# Antibody mutations against Vps25

The target is vacuolar protein-sorting-associated protein 25 (Vps25) from Dictyostelium discoideum.

Target sequence: MSNQVFQFPPYYHKEPFFTIQPILNTRKKQFQMWQDLILQYCRYYKIYELDINESIKSNSVLFNNEKINRKLSREALKSIIDDIIENGFAEWVDKEKEKEKEKDKDNNNNNRVLIMWRKPDEWASLIYKWVADCGLLNTVLTVWEIQNGDDSKKQEFHQLNTTILMKSLKVLEKQSKCQTFSQDENVGVKFFSI

Starting antibody Fv, numbered sequentially along each chain: VH: QVQLQESGPGLVKPSETLSLTCTVSGGSISWYAWTWIRQPPGKGLEWIGYIYTRGETEYNPSLKSRATISVDTSKNQFSLKLSSVTAADTAVYYCAREASYANPHGWSDAFDIWGQGTLVTVSS VL: AIQMTQSPSSLSASVGDRVTITCRASQGIRNYLGWYQQKPGKAPKLLIYAASSLQSGVPSRFAGRGSGTDFTLTISSLQPEDFATYYCLQDYNYPYTFGQGTKVEIK

Backbone model:
């Protein structure tokens, strides 16, 4: 299974797909199609983070169709990513406020994007259901056990990006369905029955 | 060879909801925009709206308050619900696939595959 | 909404005739126009997209021209299977809108 390749949609082979469309209704549809493609591609390969500069530099097949000699410009990709972020399926990673104080004056742009083909509340629901189904309510789990433990191997959140996992646990925490705590370099979480 | 087939009741009473399903065979429903178009007997064609497979919709403003288009990817189907129907909603209803084409000015859309159509009569 | 007006509403012609149907948009739509053929009791069939591009499998006797607001469909030598109603469609802006149709009849 790991040697299978992602099957690209028919519109990936249409040259105009790679140029931001001038007509608003066509552009809206184009952006829907790019969002769907990016999210499904990232889901297929379990890619939680995209680096825009590296994707362009390496001619990533997601954004560069060599067969028809077409690729997204950086400006086009940025516009598509901005739309995905507005829809809640991605967010910028690059703004590390504490370590980049001087760089924050820069009008320049984020480069790394967290990709969330499931939103944190959807991940939260999957994790809570699994905890309940496994009889683990009112016990303590580590974040590592949820992400990487043998008991989660069949779950889609197995090897979930840590940032997304923590966001998902915060959703549950706000719902009083769990409480997180830090101890000795680890993050523990206790899930509550309601 | 992708084929589309409409199904649903041929007779609907006034004020009720018209409900149609289009079944896609010979290909996947994924990656396309799916459209409903209707034609009153002896009259022209009216675009109702579309759904892109994973949820984005657009509707004719004349029908937007009453129309809902949905997709079920597990069944390879998409559907139309039109509420509060009147005799003016009597028509042949077509489902269609919307395909995108390259042109010198960018991107065109066209309906490359159509269902046979199904007559829905609104009558007491 | 963009209104599409076809003319004539109907025409009579003989096999072998050159037939021209016009479609006018109520505003500029660049080349975002398609042509569809519909025979009685059948679904429409795509003929032309992007004003002038021929759909795969459509005979070369069909030709589309125009840009902006004025468009034509020409059938260079009418065949028996071409007696049908023809519709233009704009895909420039929502709602997508059809012309009222042109019926092409024998004689």
């Amino acid at each position: 299974m790991s040697n299978q390749v992602f099957q690209f949609p028919p519109y990936y082979h249409k040259e105009p797909f790679f140029t931001i469309q001038p007509i608003l209704n066509t552009r809206k549809k184009q952006f829907q199609m790019w969002q769907d493609l990016i999210l499904q591609y990232c889901r297929y390969y379990k890619i939680y983070e995209l680096d825009i500069n590296e994707s362009i530099k390496s001619n990533s097949v997601l954004f560069n169709n060599e067969k028809i000699n077409r690729k997204l410009s950086r400006e086009a990709l940025k516009s598509i990513i901005d739309d995905i972020i507005e829809n809640g399926f991605a967010e910028w990673v690059d703004k590390e406020k504490e370590k980049e104080k001087e760089k924050d004056k820069d009008n320049n742009n984020n480069n790394r994007v967290l990709i969330m083909w499931r939103k944190p509340d959807e991940w939260a629901s999957l994790i809570y259901k699994w905890v309940a189904d496994c009889g683990l309510l009112n016990t303590v789990l580590t974040v590592w056990e949820i992400q990487n433990g043998d008991d989660s191997k069949k779950q889609e959140f197995h090897q979930l990006n840590t940032t997304i996992l923590m966001k998902s646990l915060k959703v549950l925490e706000k719902q009083s369905k769990c409480q997180t705590f830090s101890q000795d370099e680890n993050v523990g979480v206790k899930f509550f029955s309601i | 060879q992708v084929q589309l087939q409409e199904s649903g009741p041929g007779l609907v009473k006034p004020s009720e909801t018209l409900s149609l399903t289009c079944t896609v065979s010979g290909g996947s429903i994924s990656w396309y925009a799916w459209t409903w178009i209707r034609q009153p007997p002896g009259k022209g064609l009216e675009w109702i709206g579309y759904i892109y497979t994973r949820g984005e919709t657009e509707y004719n403003p004349s029908l937007k308050s009453r129309a809902t288009i949905s997709v079920d990817t597990s069944k390879n189907q998409f559907s139309l619900k039109l509420s509060s129907v009147t005799a003016a909603d009597t028509a042949v209803y077509y489902c269609a696939r919307e395909a995108s084409y390259a042109n010198p000015h960018g991107w065109s859309d066209a309906f490359d595959i159509w269902g046979q159509g199904t007559l829905v009569t609104v009558s007491s | 909404a963009i209104q599409m007006t076809q003319s004539p509403s109907s025409l009579s012609a003989s096999v072998g005739d050159r037939v021209t149907i016009t479609c006018r948009a109520s505003q500029g739509i660049r080349n975002y126009l398609g042509w569809y053929q519909q025979k009685p009791g059948k679904a429409p069939k795509l003929l032309i997209y992007a004003a002038s591009s021929l759909q795969s499998g459509v005979p070369s006797r069909f030709a589309g021209r125009g840009s902006g607001t004025d468009f034509t469909l020409t059938i260079s030598s009418l065949q028996p299977e071409d007696f049908a109603t023809y519709y233009c469609l704009q895909d420039y802006n929502y709602p997508y809108t059809f012309g009222q149709g042109t019926k092409v009849e024998i004689k």

All structures and outcomes here are computed predictions, plausible but untested by experiment.

## Round 1

What does heavy W31→F + H105→L, in CDR-H1 and CDR-H3, do to the starting design?

Result: It is predicted to destabilize the complex severely, so the start remains the reference, the best design so far.

Heavy W31 lies against target F6, P9, P10, Y11, D36, L37 and Q40, while heavy H105 only grazes target P22. The mutant cannot be placed reliably. Phenylalanine may be too small for that broad patch, though neither mutation is tested alone.

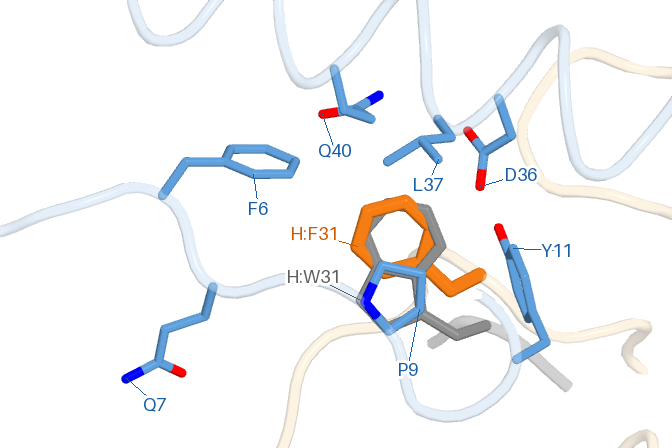
Heavy W31→F near target F6, Y11 and L37, with the old side chain gray, the new one orange and target residues blue. Throughout, dashed lines are the polar contacts of just the one model drawn; the text counts only contacts that most of the models share.

## Round 2

How does heavy Y52→W + H105→A, in CDR-H2 and CDR-H3, fare?

Result: The pair is expected to hurt badly and is dropped.

Heavy Y52 hydrogen-bonds to target Y11 and D36 and rests against M33. No dependable structure emerges for the mutant, but tryptophan is bulkier and lacks the hydroxyl, which could disrupt those bonds.

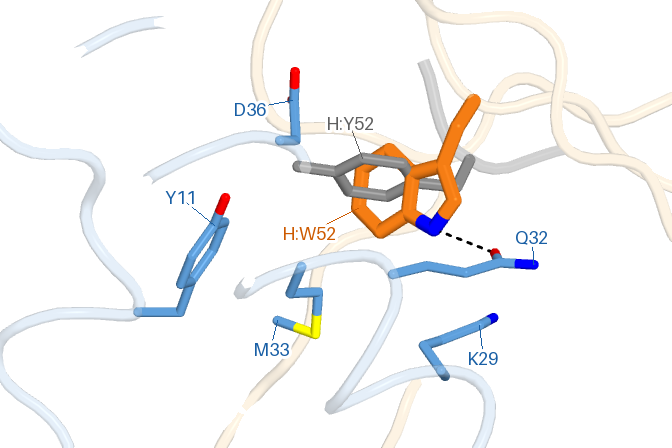
Heavy Y52→W beside target Y11, M33 and D36.

## Round 3

What follows from heavy S100→M + light N93→Q, in CDR-H3 and CDR-L3?

Result: These mutations are predicted to stabilize the complex, and both enter the reference.

Heavy S100 hardly reaches target K14 and M33. Methionine settles against target Y11, K14, P16 and F17, with a backbone hydrogen bond to K14, although heavy R54 loses touch with target Q40. Light 93 only brushes target N25 either way, so filling the largely nonpolar patch is the likelier cause.

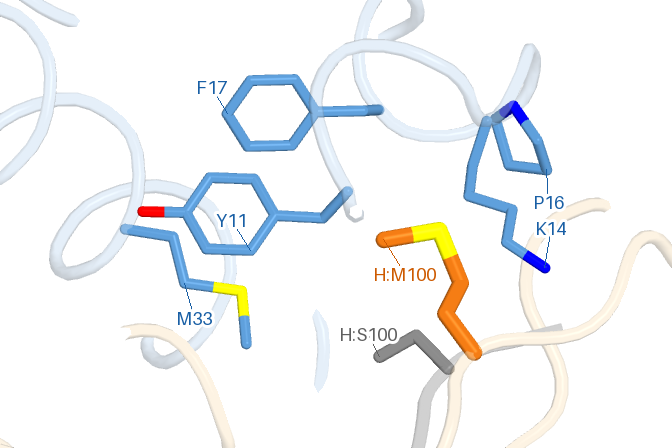
Heavy S100→M among target Y11, K14, P16 and F17.

## Round 4

What is the effect of heavy W107→Q + light Y96→D, in CDR-H3 and CDR-L3?

Result: The change is expected to hurt, and the reference stays.

Glutamine keeps the tryptophan's contacts with target Q21 and T26 but gives up P16, F17, Q30 and M33. Light 96 loses its faint contact with target N25 and K29. Other contacts come and go, but the gains probably cannot replace the large aromatic surface.

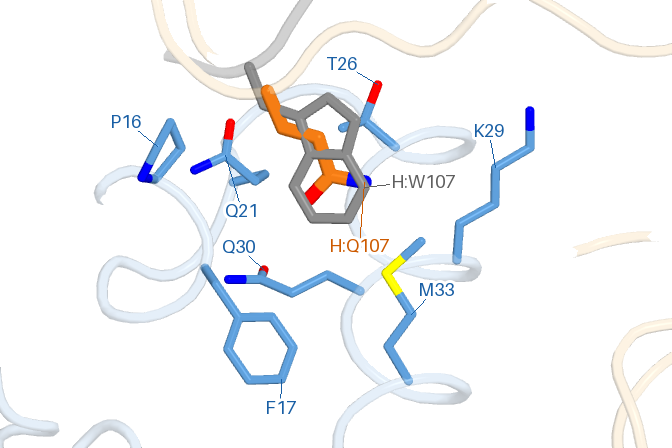
Heavy W107→Q with target P16, F17, Q21, T26 and M33.

## Round 5

How does heavy G55→L + light Y92→L, in CDR-H2 and CDR-L3, compare?

Result: Predicted stability is about the same, and neither mutation is kept.

Heavy G55 skims target Q32, whereas leucine there leans on target D36, a charged partner with little to offer it. Light 92 meets target I23 as either tyrosine or leucine, suggesting that this contact needs only a nonpolar surface.

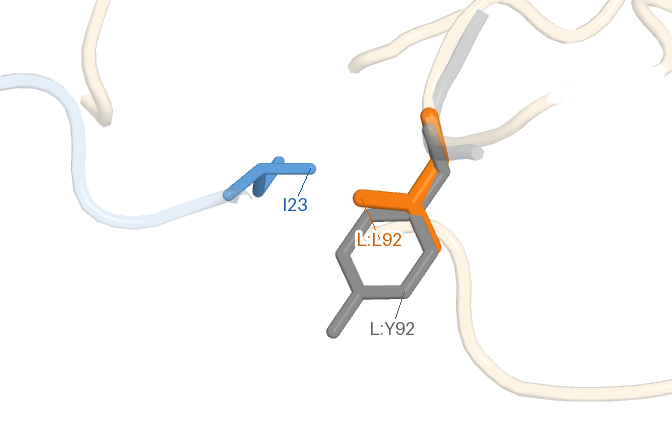
Light Y92→L next to target I23.

## Round 6

What happens with heavy W31→Y + M100→Y, in CDR-H1 and CDR-H3?

Result: A large destabilization is predicted, so the reference stands.

Heavy Y31 retains target P9, Y11 and D36 but misses F6, P10, L37 and Q40. Heavy Y100 meets target M33 in place of the methionine's patch. Tyrosine may cover too little at the first site and be too rigid for the second; the effects cannot be separated.

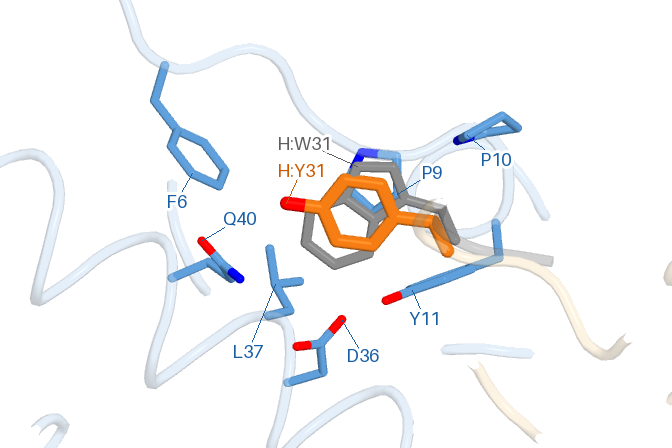
Heavy W31→Y with target F6, P9, P10, Y11 and L37.

## Round 7

Within CDR-H3, what does heavy M100→I + A102→K do?

Result: It is expected to help slightly, and this variant becomes the reference.

Isoleucine keeps the backbone hydrogen bond to target K14 and trades Y11, P16 and F17 for M33. Heavy A102 rests on target P16; lysine forms a salt bridge with target E15 but also approaches the positive R70. That repulsion and the lost methionine contacts may limit the gain.

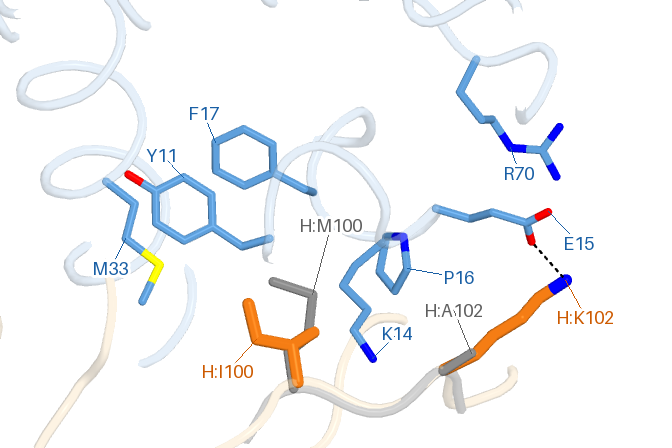
Heavy M100→I + A102→K near target K14, E15, M33 and R70.

## Round 8

What comes of heavy Y32→L + D109→E, in CDR-H1 and CDR-H3?

Result: The pair is predicted to destabilize the complex and is set aside.

Heavy L32 still touches target P10, and heavy E109 preserves the salt bridge to target K29, so the local contacts explain little. The cost may be indirect: heavy R54 loses its salt bridge to target D36, and heavy I100 its backbone hydrogen bond to target K14.

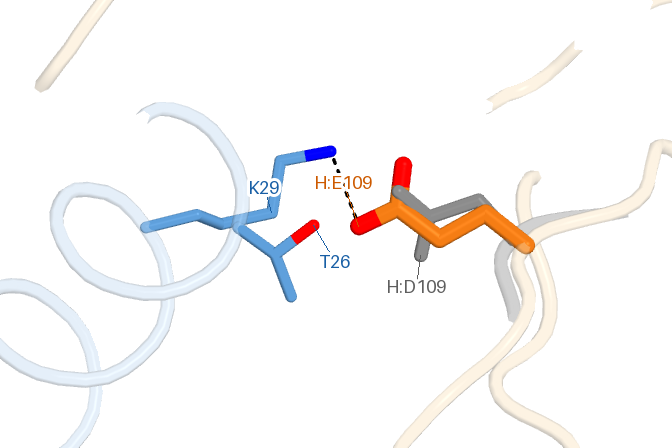
Heavy D109→E beside target T26 and K29.

## Round 9

How does the complex respond to heavy T53→W + R54→V in CDR-H2?

Result: Little change is predicted, and the reference is retained.

Heavy T53 scarcely meets target D36, while tryptophan lies against it and donates a hydrogen bond. Valine touches target Q32 and D36 but cannot make the arginine's salt bridge. Gains and losses plausibly cancel.

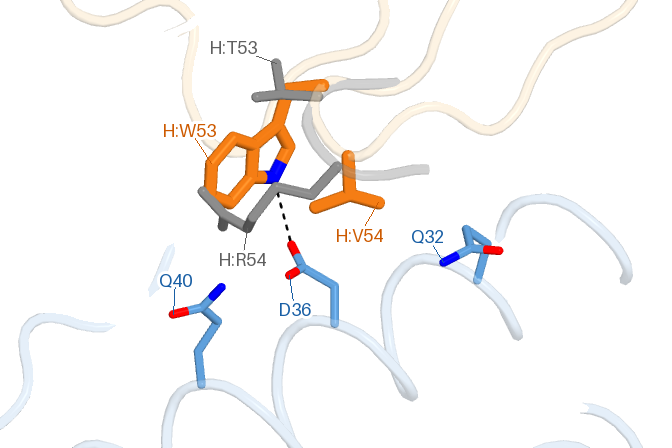
Heavy T53→W + R54→V with target Q32, D36 and Q40.

## Round 10

What about heavy T53→H + K102→H, in CDR-H2 and CDR-H3?

Result: The expected effect is roughly neutral, and neither histidine carries forward.

Heavy H53 gains a hydrogen bond to target D36. Heavy H102 only grazes target P16, shedding both the attraction to E15 and the repulsion from R70. These changes may offset one another.

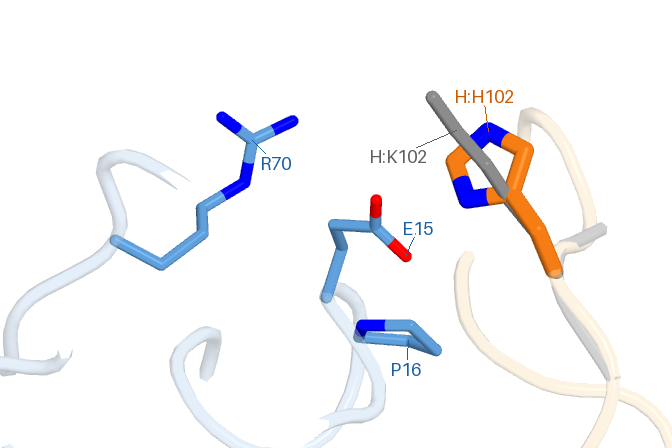
Heavy K102→H near target E15, P16 and R70.

## Round 11

How does heavy T53→Y + A99→E, in the same loops, perform?

Result: It is predicted to stabilize the complex, and both mutations join the reference.

Heavy Y53 rests on target D36 and hydrogen-bonds to D36 and Q40. Heavy A99 has no lasting contact, but glutamate forms a salt bridge with target K14, while heavy I100 loses its backbone hydrogen bond there. Tryptophan and histidine at heavy 53 also bond to target D36, in neutral pairs, so the Q40 bond, the new salt bridge or both may make the difference.

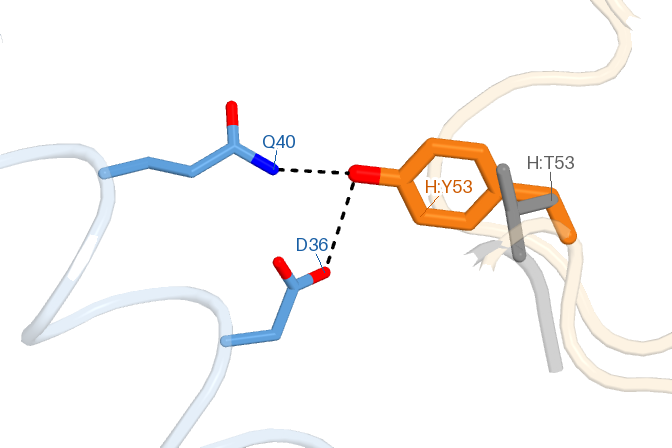
Heavy T53→Y beside target D36 and Q40.

## Round 12

What does heavy Y52→V + D109→Y, in CDR-H2 and CDR-H3, bring?

Result: This combination is expected to hurt greatly, leaving the reference in place.

Valine touches target Q32 but forfeits the hydrogen bonds to Y11 and D36, and neighboring heavy Y53 loses its hydrogen bonds too. Heavy Y109 bonds to the backbone of target T26 but lacks the charge to pair with K29. Either disruption could account for the decline.

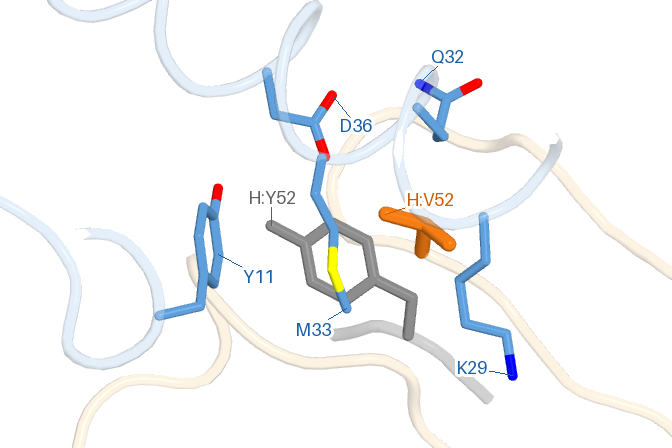
Heavy Y52→V with target Y11, Q32, M33 and D36.

## Round 13

Where does heavy G106→T + light R30→W, in CDR-H3 and CDR-L1, lead?

Result: Predicted stability hardly moves, and the reference is unchanged.

Both original residues make only glancing contact. Threonine now meets target P22, and tryptophan covers P22 and I23. However, heavy W107 loses target P16 and K29, which may cancel the benefit of the added nonpolar contact.

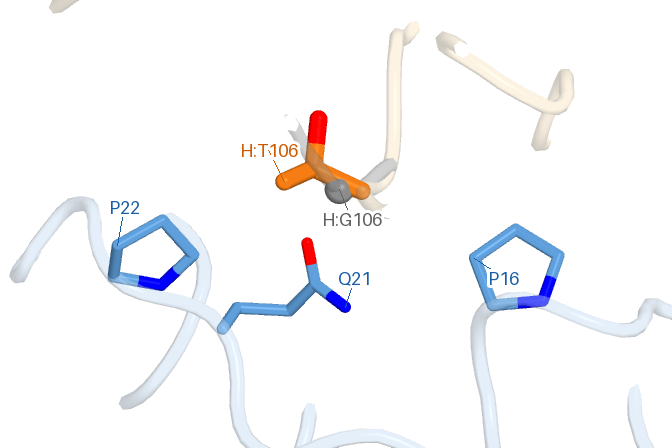
Heavy G106→T near target P16, Q21 and P22.

## Round 14

What is the outcome of heavy W31→L + D109→Y, in CDR-H1 and CDR-H3?

Result: The pair is predicted to destabilize the complex sharply and is not kept.

The mutant's placement is too uncertain to read contacts from. Leucine presumably cannot span the tryptophan's patch, and tyrosine removes a negative partner for target K29.

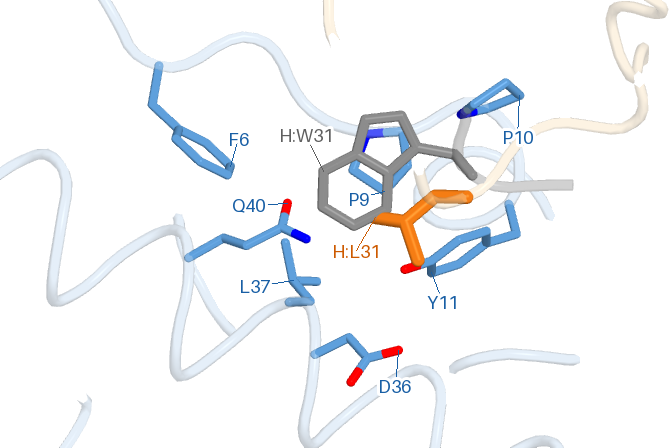
Heavy W31→L with target F6, P9, Y11 and L37.

## The final design

The best design is the reference from round 11, predicted to form a far more stable complex than the start. It carries heavy T53→Y + A99→E + S100→I + A102→K and light N93→Q.

Final sequence: VH: QVQLQESGPGLVKPSETLSLTCTVSGGSISWYAWTWIRQPPGKGLEWIGYIYYRGETEYNPSLKSRATISVDTSKNQFSLKLSSVTAADTAVYYCAREEIYKNPHGWSDAFDIWGQGTLVTVSS VL: AIQMTQSPSSLSASVGDRVTITCRASQGIRNYLGWYQQKPGKAPKLLIYAASSLQSGVPSRFAGRGSGTDFTLTISSLQPEDFATYYCLQDYQYPYTFGQGTKVEIK

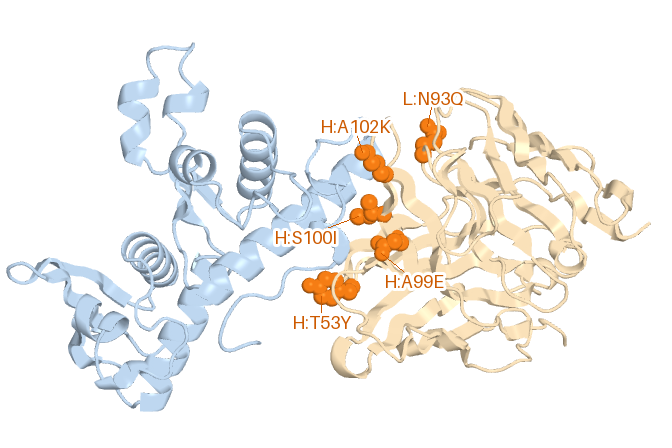
The whole final complex, with the target pale blue, the binder pale orange and side chains that differ from the start as orange spheres.

## What Vps25 wants from a binder

Because mutations come in pairs, each position's preference is an inference. The predictions favor an aromatic core: tryptophan at heavy 31 across the patch around target P9, Y11 and L37, tryptophan at heavy 107 against target P16, F17 and M33, and tyrosines at heavy 52 and 53 for hydrogen bonds around target D36. At heavy 100 they favor a nonaromatic, hydrophobic side chain such as isoleucine or methionine.

Around that core, the favored design matches charges. Heavy E98 and D109 pair with target K29, heavy E99 with target K14, and heavy E58 with target K28. The bridges from heavy R54 and K102 to target D36 and E15, respectively, appear more negotiable.

The predictions argue against shrinking either tryptophan, replacing heavy Y52, or putting tyrosine at heavy 100. They also suggest keeping heavy D109, since every pair that alters it is expected to hurt. Extra bulk at heavy 55, heavy 106 or light 30 adds contact without a clear predicted gain.